# Fitting a minibinder to a thioredoxin surface

How can a small protein hold on to a surface where exposed hydrophobic side chains lie among charges and backbone polar groups? Covering the oily parts is favorable, but any polar group that loses its water needs a new partner. That was the problem posed by a site on thiol reductase thioredoxin from Burkholderiales.

The target sequence: MGSQAVPALPASQDRAWWVVCFCAQWCGVCREFRDAFDALAQQQPALRMAWVDVEDDEDIVGDLDVETFPTILVAGEGRVRFFGPVLPQMAVLARMVAVLQAGKDEGEADAAAQALFQRVLGSR

The starting minibinder, of 63 residues: NFYDGFTDYELAYFIAQVLGTAYAYRYFRRRGLRPRDGTEEYERAYYYYFELFFKFLKKLLGV

Co-folded model of the target and the binder:
């Protein structure tokens, strides 16, 4: 028998939406995008936001090469819904989240992106 | 669509930025170099590839 129960995540976290940015400090586009990313976080406080540096957080990125910047991962209810480059503007990021929240949960089959997301969750 | 309302010019800029970051990073990775140790060189590589792709894409899209 298990001797210790792991607490269940709150129901709100089971339905949580995550926006994860993969970037690097030496990249000028990333430095500019940080403002848009922080603005979205302020506008939509229900979003779970994470900023991952591909060199400082190499243990999270693992063997998956992220080579375009900024690269965004959007997950809803534990599933990756989008993984790819994004125009570094708050309005685009906000629209992407809204479209993915309204759409069907069938757009993401990439096992590597799903594993990456799980590593992000484990680092929190 | 995430990019509804964007002009061909704006989309060309976006694609050139994506390709510029990718090619500049690959330049360092293929040589075993860290962009952190050569930020000025990374910046030059990024702008070189960005301008190359942006010029090509603008011509391709008629902008």
């Amino acid at each position: 028998m298990g001797s210790q129960a792991v607490p269940a995540l709150p129901a709100s976290q089971d339905r949580a939406w995550w926006v994860v940015c993969f970037c690097a400090q030496w990249c000028g586009v990333c430095r500019e995008f940080r403002d848009a990313f922080d603005a979205l976080a302020q506008q939509q406080p229900a979003l779970r936001m994470a900023w991952v540096d591909v060199e400082d957080d190499e243990d999270i990125v693992g063997d998956l090469d992220v080579e375009t910047f900024p690269t965004i991962l959007v997950a809803g209810e534990g599933r990756v819904r989008f993984f790819g480059p994004v125009l570094p503007q708050m309005a685009v990021l906000a629209r992407m989240v809204a479209v993915l929240q309204a759409g069907k949960d069938e757009g993401e089959a990439d096992a590597a992106a799903q594993a990456l997301f799980q590593r992000v969750l484990g680092s929190r | 669509n995430f990019y509804d309302g964007f002009t061909d010019y704006e989309l060309a800029y976006f694609i050139a930025q994506v390709l510029g970051t990718a090619y500049a990073y690959r330049y360092f990775r293929r040589r075993g170099l860290r962009p952190r140790d050569g930020t000025e060189e990374y910046e030059r590589a990024y702008y070189y590839y960005f301008e190359l792709f942006f010029k090509f894409l603008k011509k391709l899209l008629g902008v």

The binder met the target with an N-terminal loop, two helices and the loop between them. Each variant carried replacements in the binder and was compared with the baseline, the best design up to that point. All structures and outcomes here were computed, so they are plausible predictions that no experiment has checked.

## 1. Positions 26 and 46

With lysine in place of Arg26 and leucine in place of Tyr46, the first variant was predicted to bind far more weakly. Arg26, in the first helix, had formed a salt bridge with the target's Glu67, while Tyr46, in the second, lay against target Val29. The replacements preserved charge and hydrophobicity, yet the variant could not be placed reliably on the target, and it was dropped.

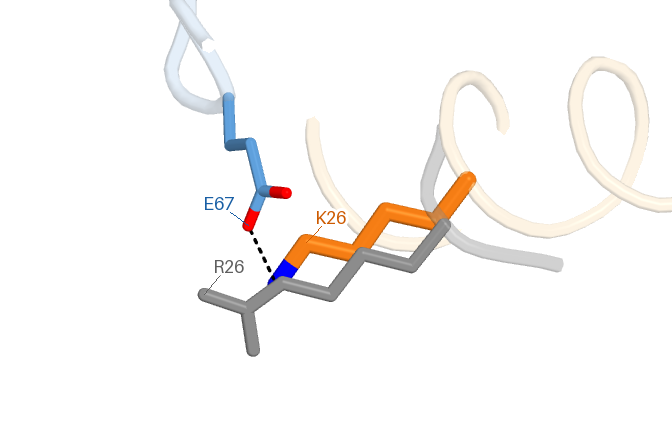
Lysine in place of Arg26 near target Glu67, with the old side chain gray, the new one orange and the target's residues blue. In every panel, a dashed line is a polar contact in that particular model; only those that persist from model to model count as bonds in the text.

## 2. Positions 14 and 25

Next came leucine in place of Phe14 and phenylalanine in place of Tyr25, a pair predicted to bind more weakly and not kept. Within the first helix, Leu14 still covered the target's Pro85, Val86 and Leu87. Tyr25, however, had touched target Trp26, Glu67 and Phe69, and phenylalanine reached only Trp26. The missing hydroxyl may have mattered at this partly polar spot.

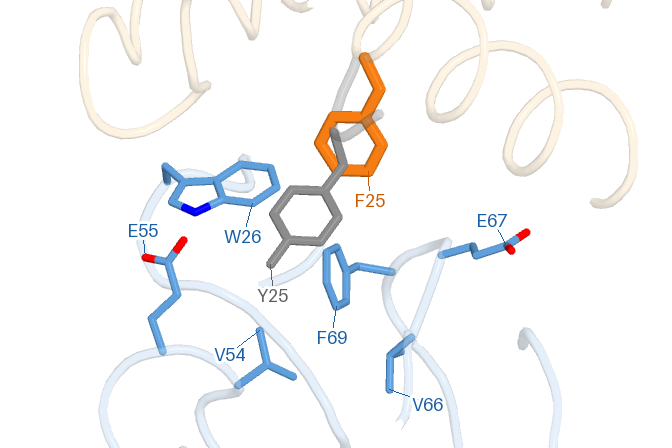
Phenylalanine in place of Tyr25, with target Trp26, Glu67 and Phe69.

## 3. Positions 2 and 42

Tyrosine in place of Phe2, together with leucine in place of Tyr42, also weakened predicted binding. Phe2 had rested on the target's Phe82, Met96, Val99 and Leu100, and Tyr42 on its Trp26 and Cys27. A hydroxyl might be unwelcome in the first patch, or a ring missed at the second, but no trustworthy pose emerged to settle it.

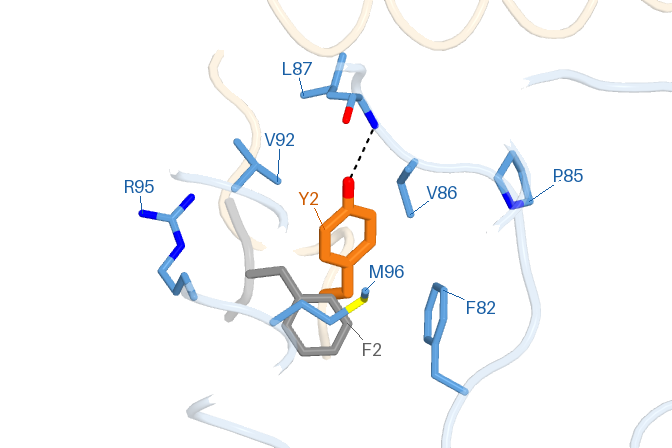
Tyrosine in place of Phe2, with target Phe82, Val92 and Met96.

## 4. Positions 17 and 36

A variant with phenylalanine in place of Gln17 and isoleucine in place of Arg36 was predicted to bind more weakly. Gln17 had touched the target's Val29 and Pro88. From the connecting loop, Arg36 had paired with target Asp53, Glu55 and Asp56, which uncharged isoleucine cannot do. That was one possible cost, although the new arrangement was uncertain.

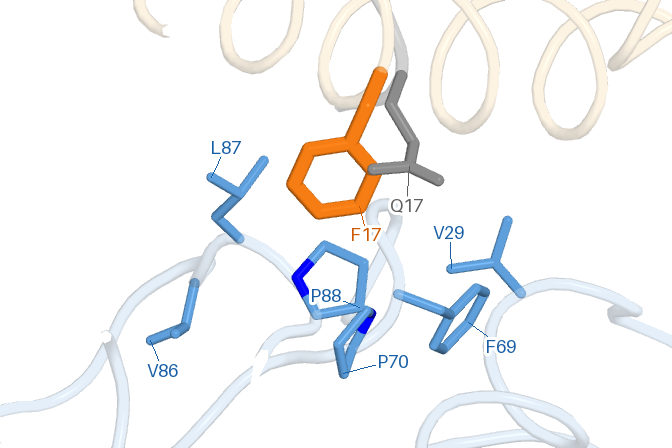
Phenylalanine in place of Gln17, with target Val29, Phe69 and Pro88.

## 5. Positions 1 and 21

Weaker binding was likewise predicted for serine in place of Asn1 with phenylalanine in place of Thr21. Asn1 had made a backbone hydrogen bond with target Arg95, and Thr21 had bonded to the backbone of target Phe69. A phenyl ring adds bulk and cannot supply that second bond, but without a dependable pose this explanation remained an inference.

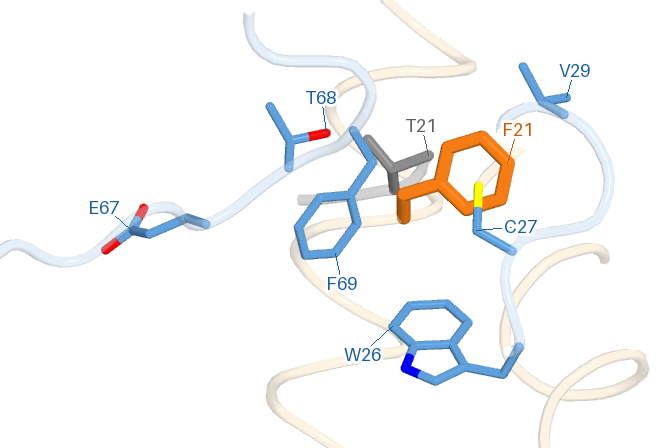
Phenylalanine in place of Thr21, with target Cys27, Val29 and Phe69.

## 6. Positions 6 and 14

Given methionine in place of Phe6 and arginine in place of Phe14, the design was predicted to bind far more weakly. Both rings had leaned on the target's Leu87, with Phe6 also reaching its Val92 and Phe14 its Pro85 and Val86. No clear binding mode was found. Putting a charge on this nonpolar stretch may have been costly, as may the loss of either ring.

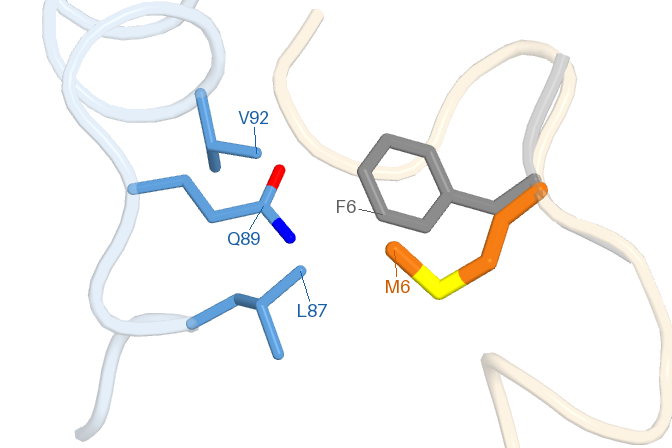
Methionine in place of Phe6, laid onto the earlier design's pose, with target Leu87, Gln89 and Val92.

## 7. Positions 14 and 25

Leucine in place of Phe14, now with arginine in place of Tyr25, left predicted binding essentially unchanged. Leu14 retained the ring's partners, while Arg25 exchanged packing for a hydrogen bond to the backbone of target Glu67. The binder shifted, and its Tyr3 moved its hydrogen bond from the backbone of target Leu87 to that of Pro85. Gains and losses apparently balanced, and the starting design remained the baseline.

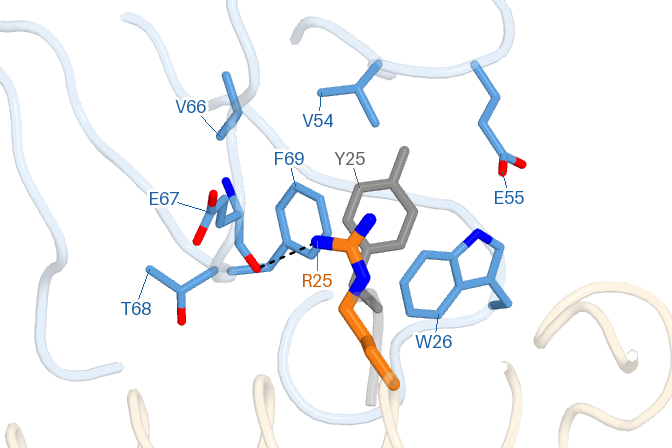
Arginine in place of Tyr25, with target Trp26, Glu67 and Phe69.

## 8. Positions 39 and 41

With tryptophan in place of Thr39 and valine in place of Glu41, the variant was predicted to bind more tightly. In the second helix, Thr39 had only grazed the target's Trp26, whereas the broad indole lay against both Gln25 and Trp26. Position 41 had no lasting target contact before or after. The added packing was a plausible cause, though the replacements were not tested separately. Both entered the baseline.

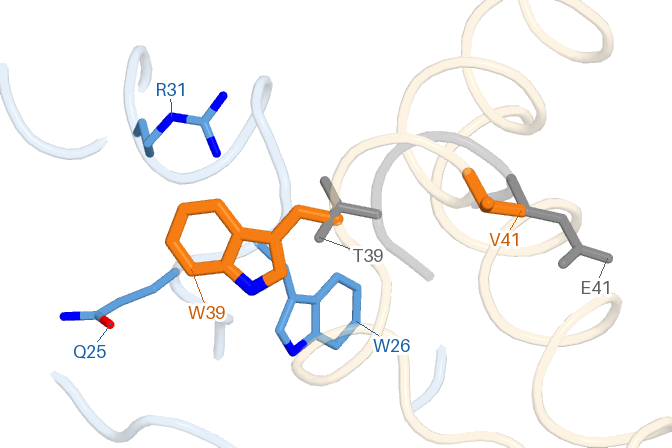
Tryptophan in place of Thr39 and valine in place of Glu41, with target Gln25, Trp26 and Arg31.

## 9. Positions 5 and 21

Histidine in place of Gly5 and glutamine in place of Thr21 tightened predicted binding again, and both were carried forward. His5 reached target Val99 from a loop position that had lacked a steady partner. Gln21 gave up the target's Cys27 and Val29 but still packed against its Phe69 and bonded to that residue's backbone. The pose also shifted, bringing binder Tyr3 onto target Phe82, so the benefit may have been spread out.

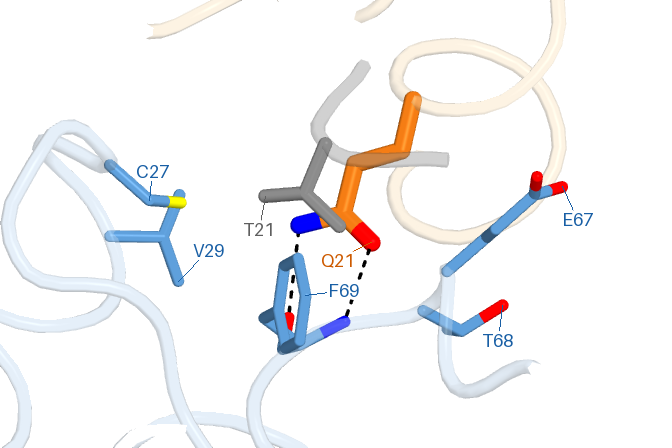
Glutamine in place of Thr21, with target Cys27, Val29 and Phe69.

## 10. Positions 1 and 42

A variant carrying serine in place of Asn1 and tryptophan in place of Tyr42 was predicted to bind far more weakly. In the baseline, Asn1 made a backbone hydrogen bond with target Asp105, and Tyr42 touched target Trp26. A second indole near the binder's Trp39 might have caused crowding, but the modelled complex was too uncertain to show it.

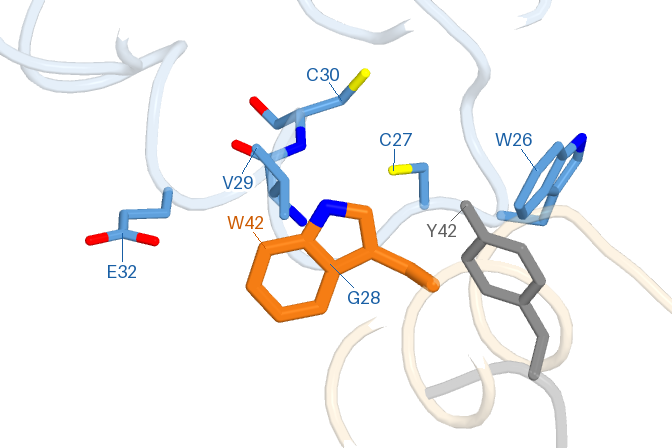
Tryptophan in place of Tyr42, laid onto the earlier design's pose, with target Trp26, Cys27 and Val29.

## 11. Positions 14 and 25

For leucine in place of Phe14 with histidine in place of Tyr25, the prediction was tighter binding, and this became the baseline. Leu14 again preserved its position's contacts. Tyr25 had by now been touching only target Glu67, while His25 packed against both Trp26 and Glu67 and bonded to the latter's backbone. Histidine seemed to combine the ring packing of phenylalanine with the hydrogen bond of arginine, though those had been tried on an earlier baseline.

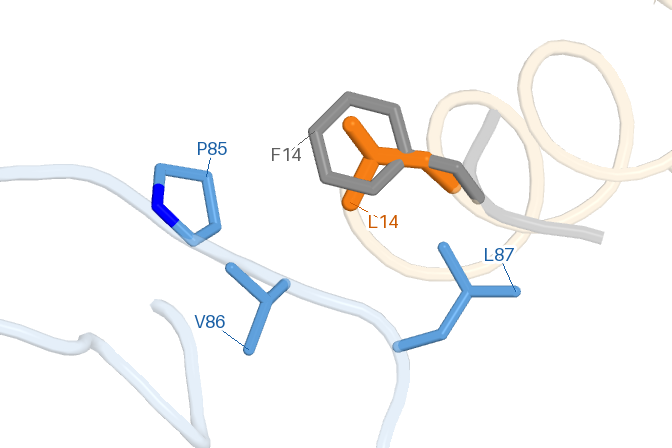
Leucine in place of Phe14, with target Pro85, Val86 and Leu87.

## 12. Positions 6, 10 and 17

Leucine in place of Phe6, tyrosine in place of Glu10 and phenylalanine in place of Gln17 gave a variant predicted to bind far more weakly. Phe6 had covered the target's Leu87 and Val92, Glu10 had paired with its Arg95, and Gln17 had bonded to its backbone at Phe69 and Val86. No reliable pose was obtained, but the new side chains could not have reproduced that salt bridge or those hydrogen bonds.

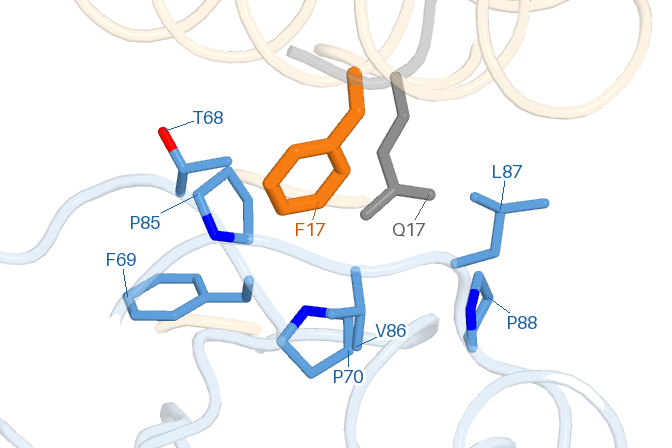
Phenylalanine in place of Gln17, laid onto the earlier design's pose, with target Phe69, Val86 and Pro88.

## 13. Positions 13 and 42

With glutamine in place of Tyr13 and tryptophan in place of Tyr42, predicted binding was much weaker. Tyr13 had spanned the target's Leu87 and Pro88, but glutamine reached only Leu87. Trp42 lost the tyrosine's hold on target Trp26, and binder Gln17 lost its bond to target Phe69. Both helices thus gave up contacts, and neither replacement could be blamed alone.

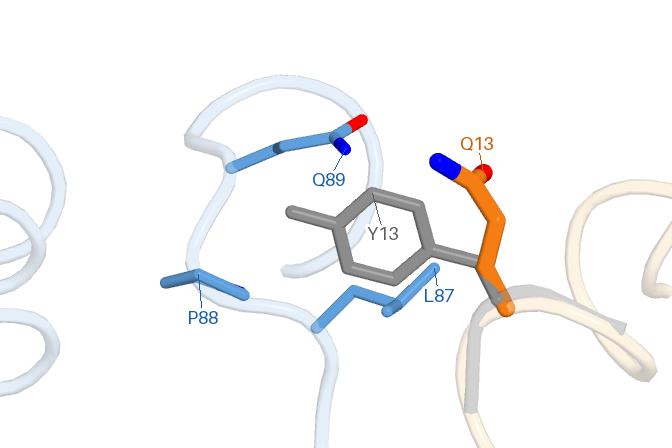
Glutamine in place of Tyr13, with target Leu87, Pro88 and Gln89.

## 14. Positions 39, 42 and 43

Proline in place of Trp39, tryptophan in place of Tyr42 and aspartate in place of Glu43 gave a variant predicted to bind more tightly. Pro39 stayed against the target's Trp26, and Trp42 now met both Trp26 and Cys27. Asp43, like glutamate, bonded to the backbone of target Gly28 and paired with target Arg31.

Why did tryptophan fit this time? Both earlier variants with Trp42 had retained Trp39, about one helical turn away, so compact proline may have made room. All three replacements joined the baseline.

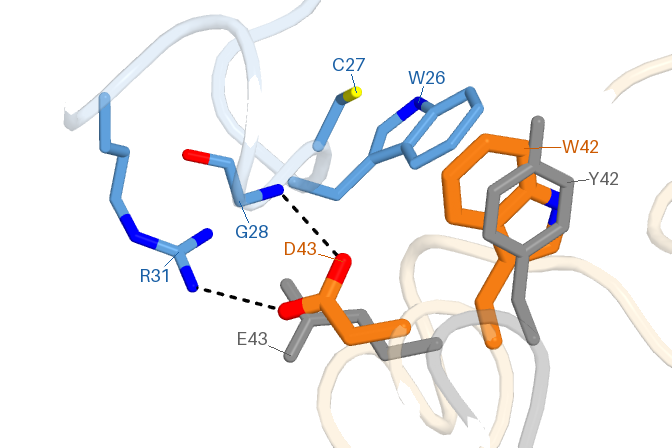
Aspartate in place of Glu43 and tryptophan in place of Tyr42, with target Trp26, Cys27, Gly28 and Arg31.

## 15. Positions 46 and 47

Threonine in place of Tyr46 and arginine in place of Tyr47 made little difference to predicted binding, and the baseline stood. Tyr46 had rested on target Val29, while Tyr47 only brushed Val29 and Glu32. Neither new side chain held a contact, which suggested that this edge of the second helix contributed little.

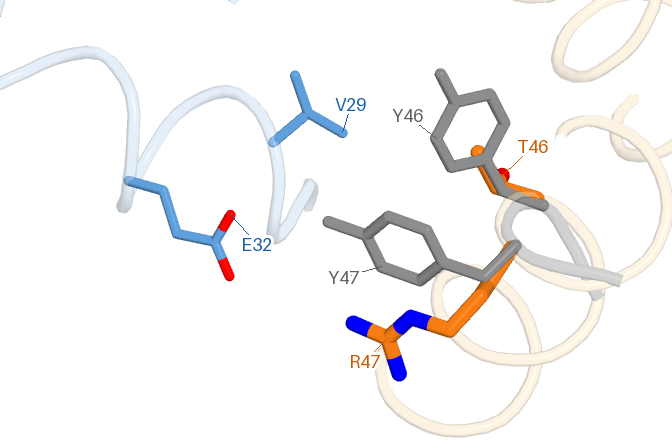
Threonine in place of Tyr46 and arginine in place of Tyr47, with target Val29 and Glu32.

## 16. Positions 2 and 43

With isoleucine in place of Phe2 and glutamate in place of Asp43, the design was predicted to bind about as tightly as before. Ile2 kept the target's Phe82, Met96 and Val99, adding its Leu100 and a backbone hydrogen bond with its Asp105. Glu43 still bonded to target Gly28 but lost the salt bridge to Arg31. These effects may have cancelled, and neither replacement was kept.

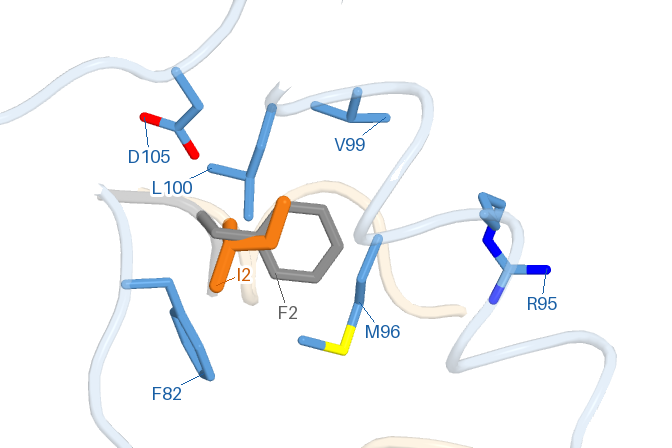
Isoleucine in place of Phe2, with target Phe82, Met96, Val99, Leu100 and Asp105.

## 17. Positions 3 and 35

Predicted binding held level with methionine in place of Tyr3 and serine in place of Pro35, so the baseline stayed. Met3 lost the tyrosine's packing against target Phe82 and its bond to the backbone of target Pro85. Ser35, like proline, touched target Trp26. The binder's His5 picked up the target's Phe82, Met96 and Leu100, perhaps compensating.

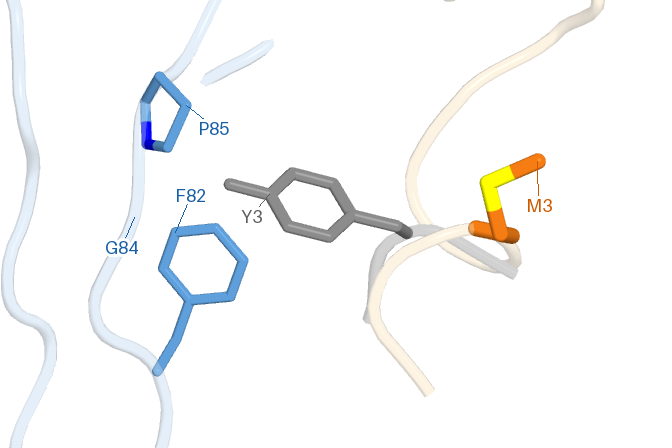
Methionine in place of Tyr3, with target Phe82, Gly84 and Pro85.

## 18. Positions 1 and 3

Threonine in place of Asn1 and phenylalanine in place of Tyr3 brought no appreciable change in predicted binding and were not adopted. Asn1 had scarcely reached target Glu108, and Thr1 had no steady partner. Phe3 let go of the target's Phe82 and Pro85, but binder His5 and Phe2, respectively, took them up. Once more, the loop seemed able to redistribute its contacts.

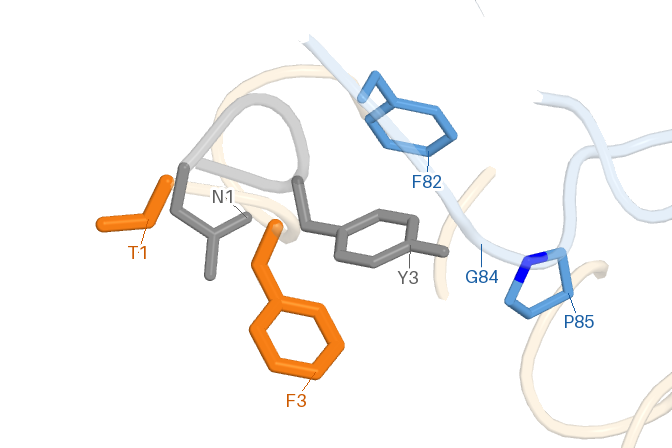
Phenylalanine in place of Tyr3 and threonine in place of Asn1, with target Phe82, Gly84 and Pro85.

## What this target wants from a binder

The best design was variant 14, predicted to bind far more tightly than the start. It had accumulated His5, Leu14, Gln21, His25, Pro39, Val41, Trp42 and Asp43.

Its sequence: NFYDHFTDYELAYLIAQVLGQAYAHRYFRRRGLRPRDGPEVWDRAYYYYFELFFKFLKKLLGV

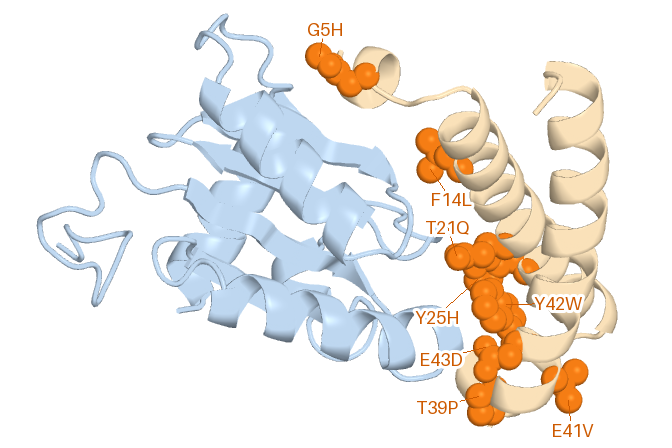
The whole final complex, with the target pale blue, the binder pale orange and the side chains that differ from the start as orange spheres.

The predictions favored hydrophobic or aromatic side chains at binder positions 2, 6, 13 and 14, covering the target's surface from Phe82 to Val99, with Glu10 alongside to pair with target Arg95. Further along the first helix, they favored side chains able to bond to the target's backbone: glutamines at 17 and 21, and histidine at 25. Around target Trp26, the preferred combination was proline at 39, tryptophan at 42 and an acid at 43 facing target Arg31. The binder's Arg29 and Arg36 met the target's Glu67 and Glu55.

Binder positions 3, 35 and 47 appeared tolerant, as did 46 in the final design. The choices to avoid, each seen only alongside other replacements, were phenylalanine at 17 or 21, arginine at 14, loss of the ring at 6 or 13, and tryptophans at both 39 and 42. Overall, the predictions favored covering the hydrophobic patches while giving the backbone between them polar partners, with each side chain sized to suit its neighbors.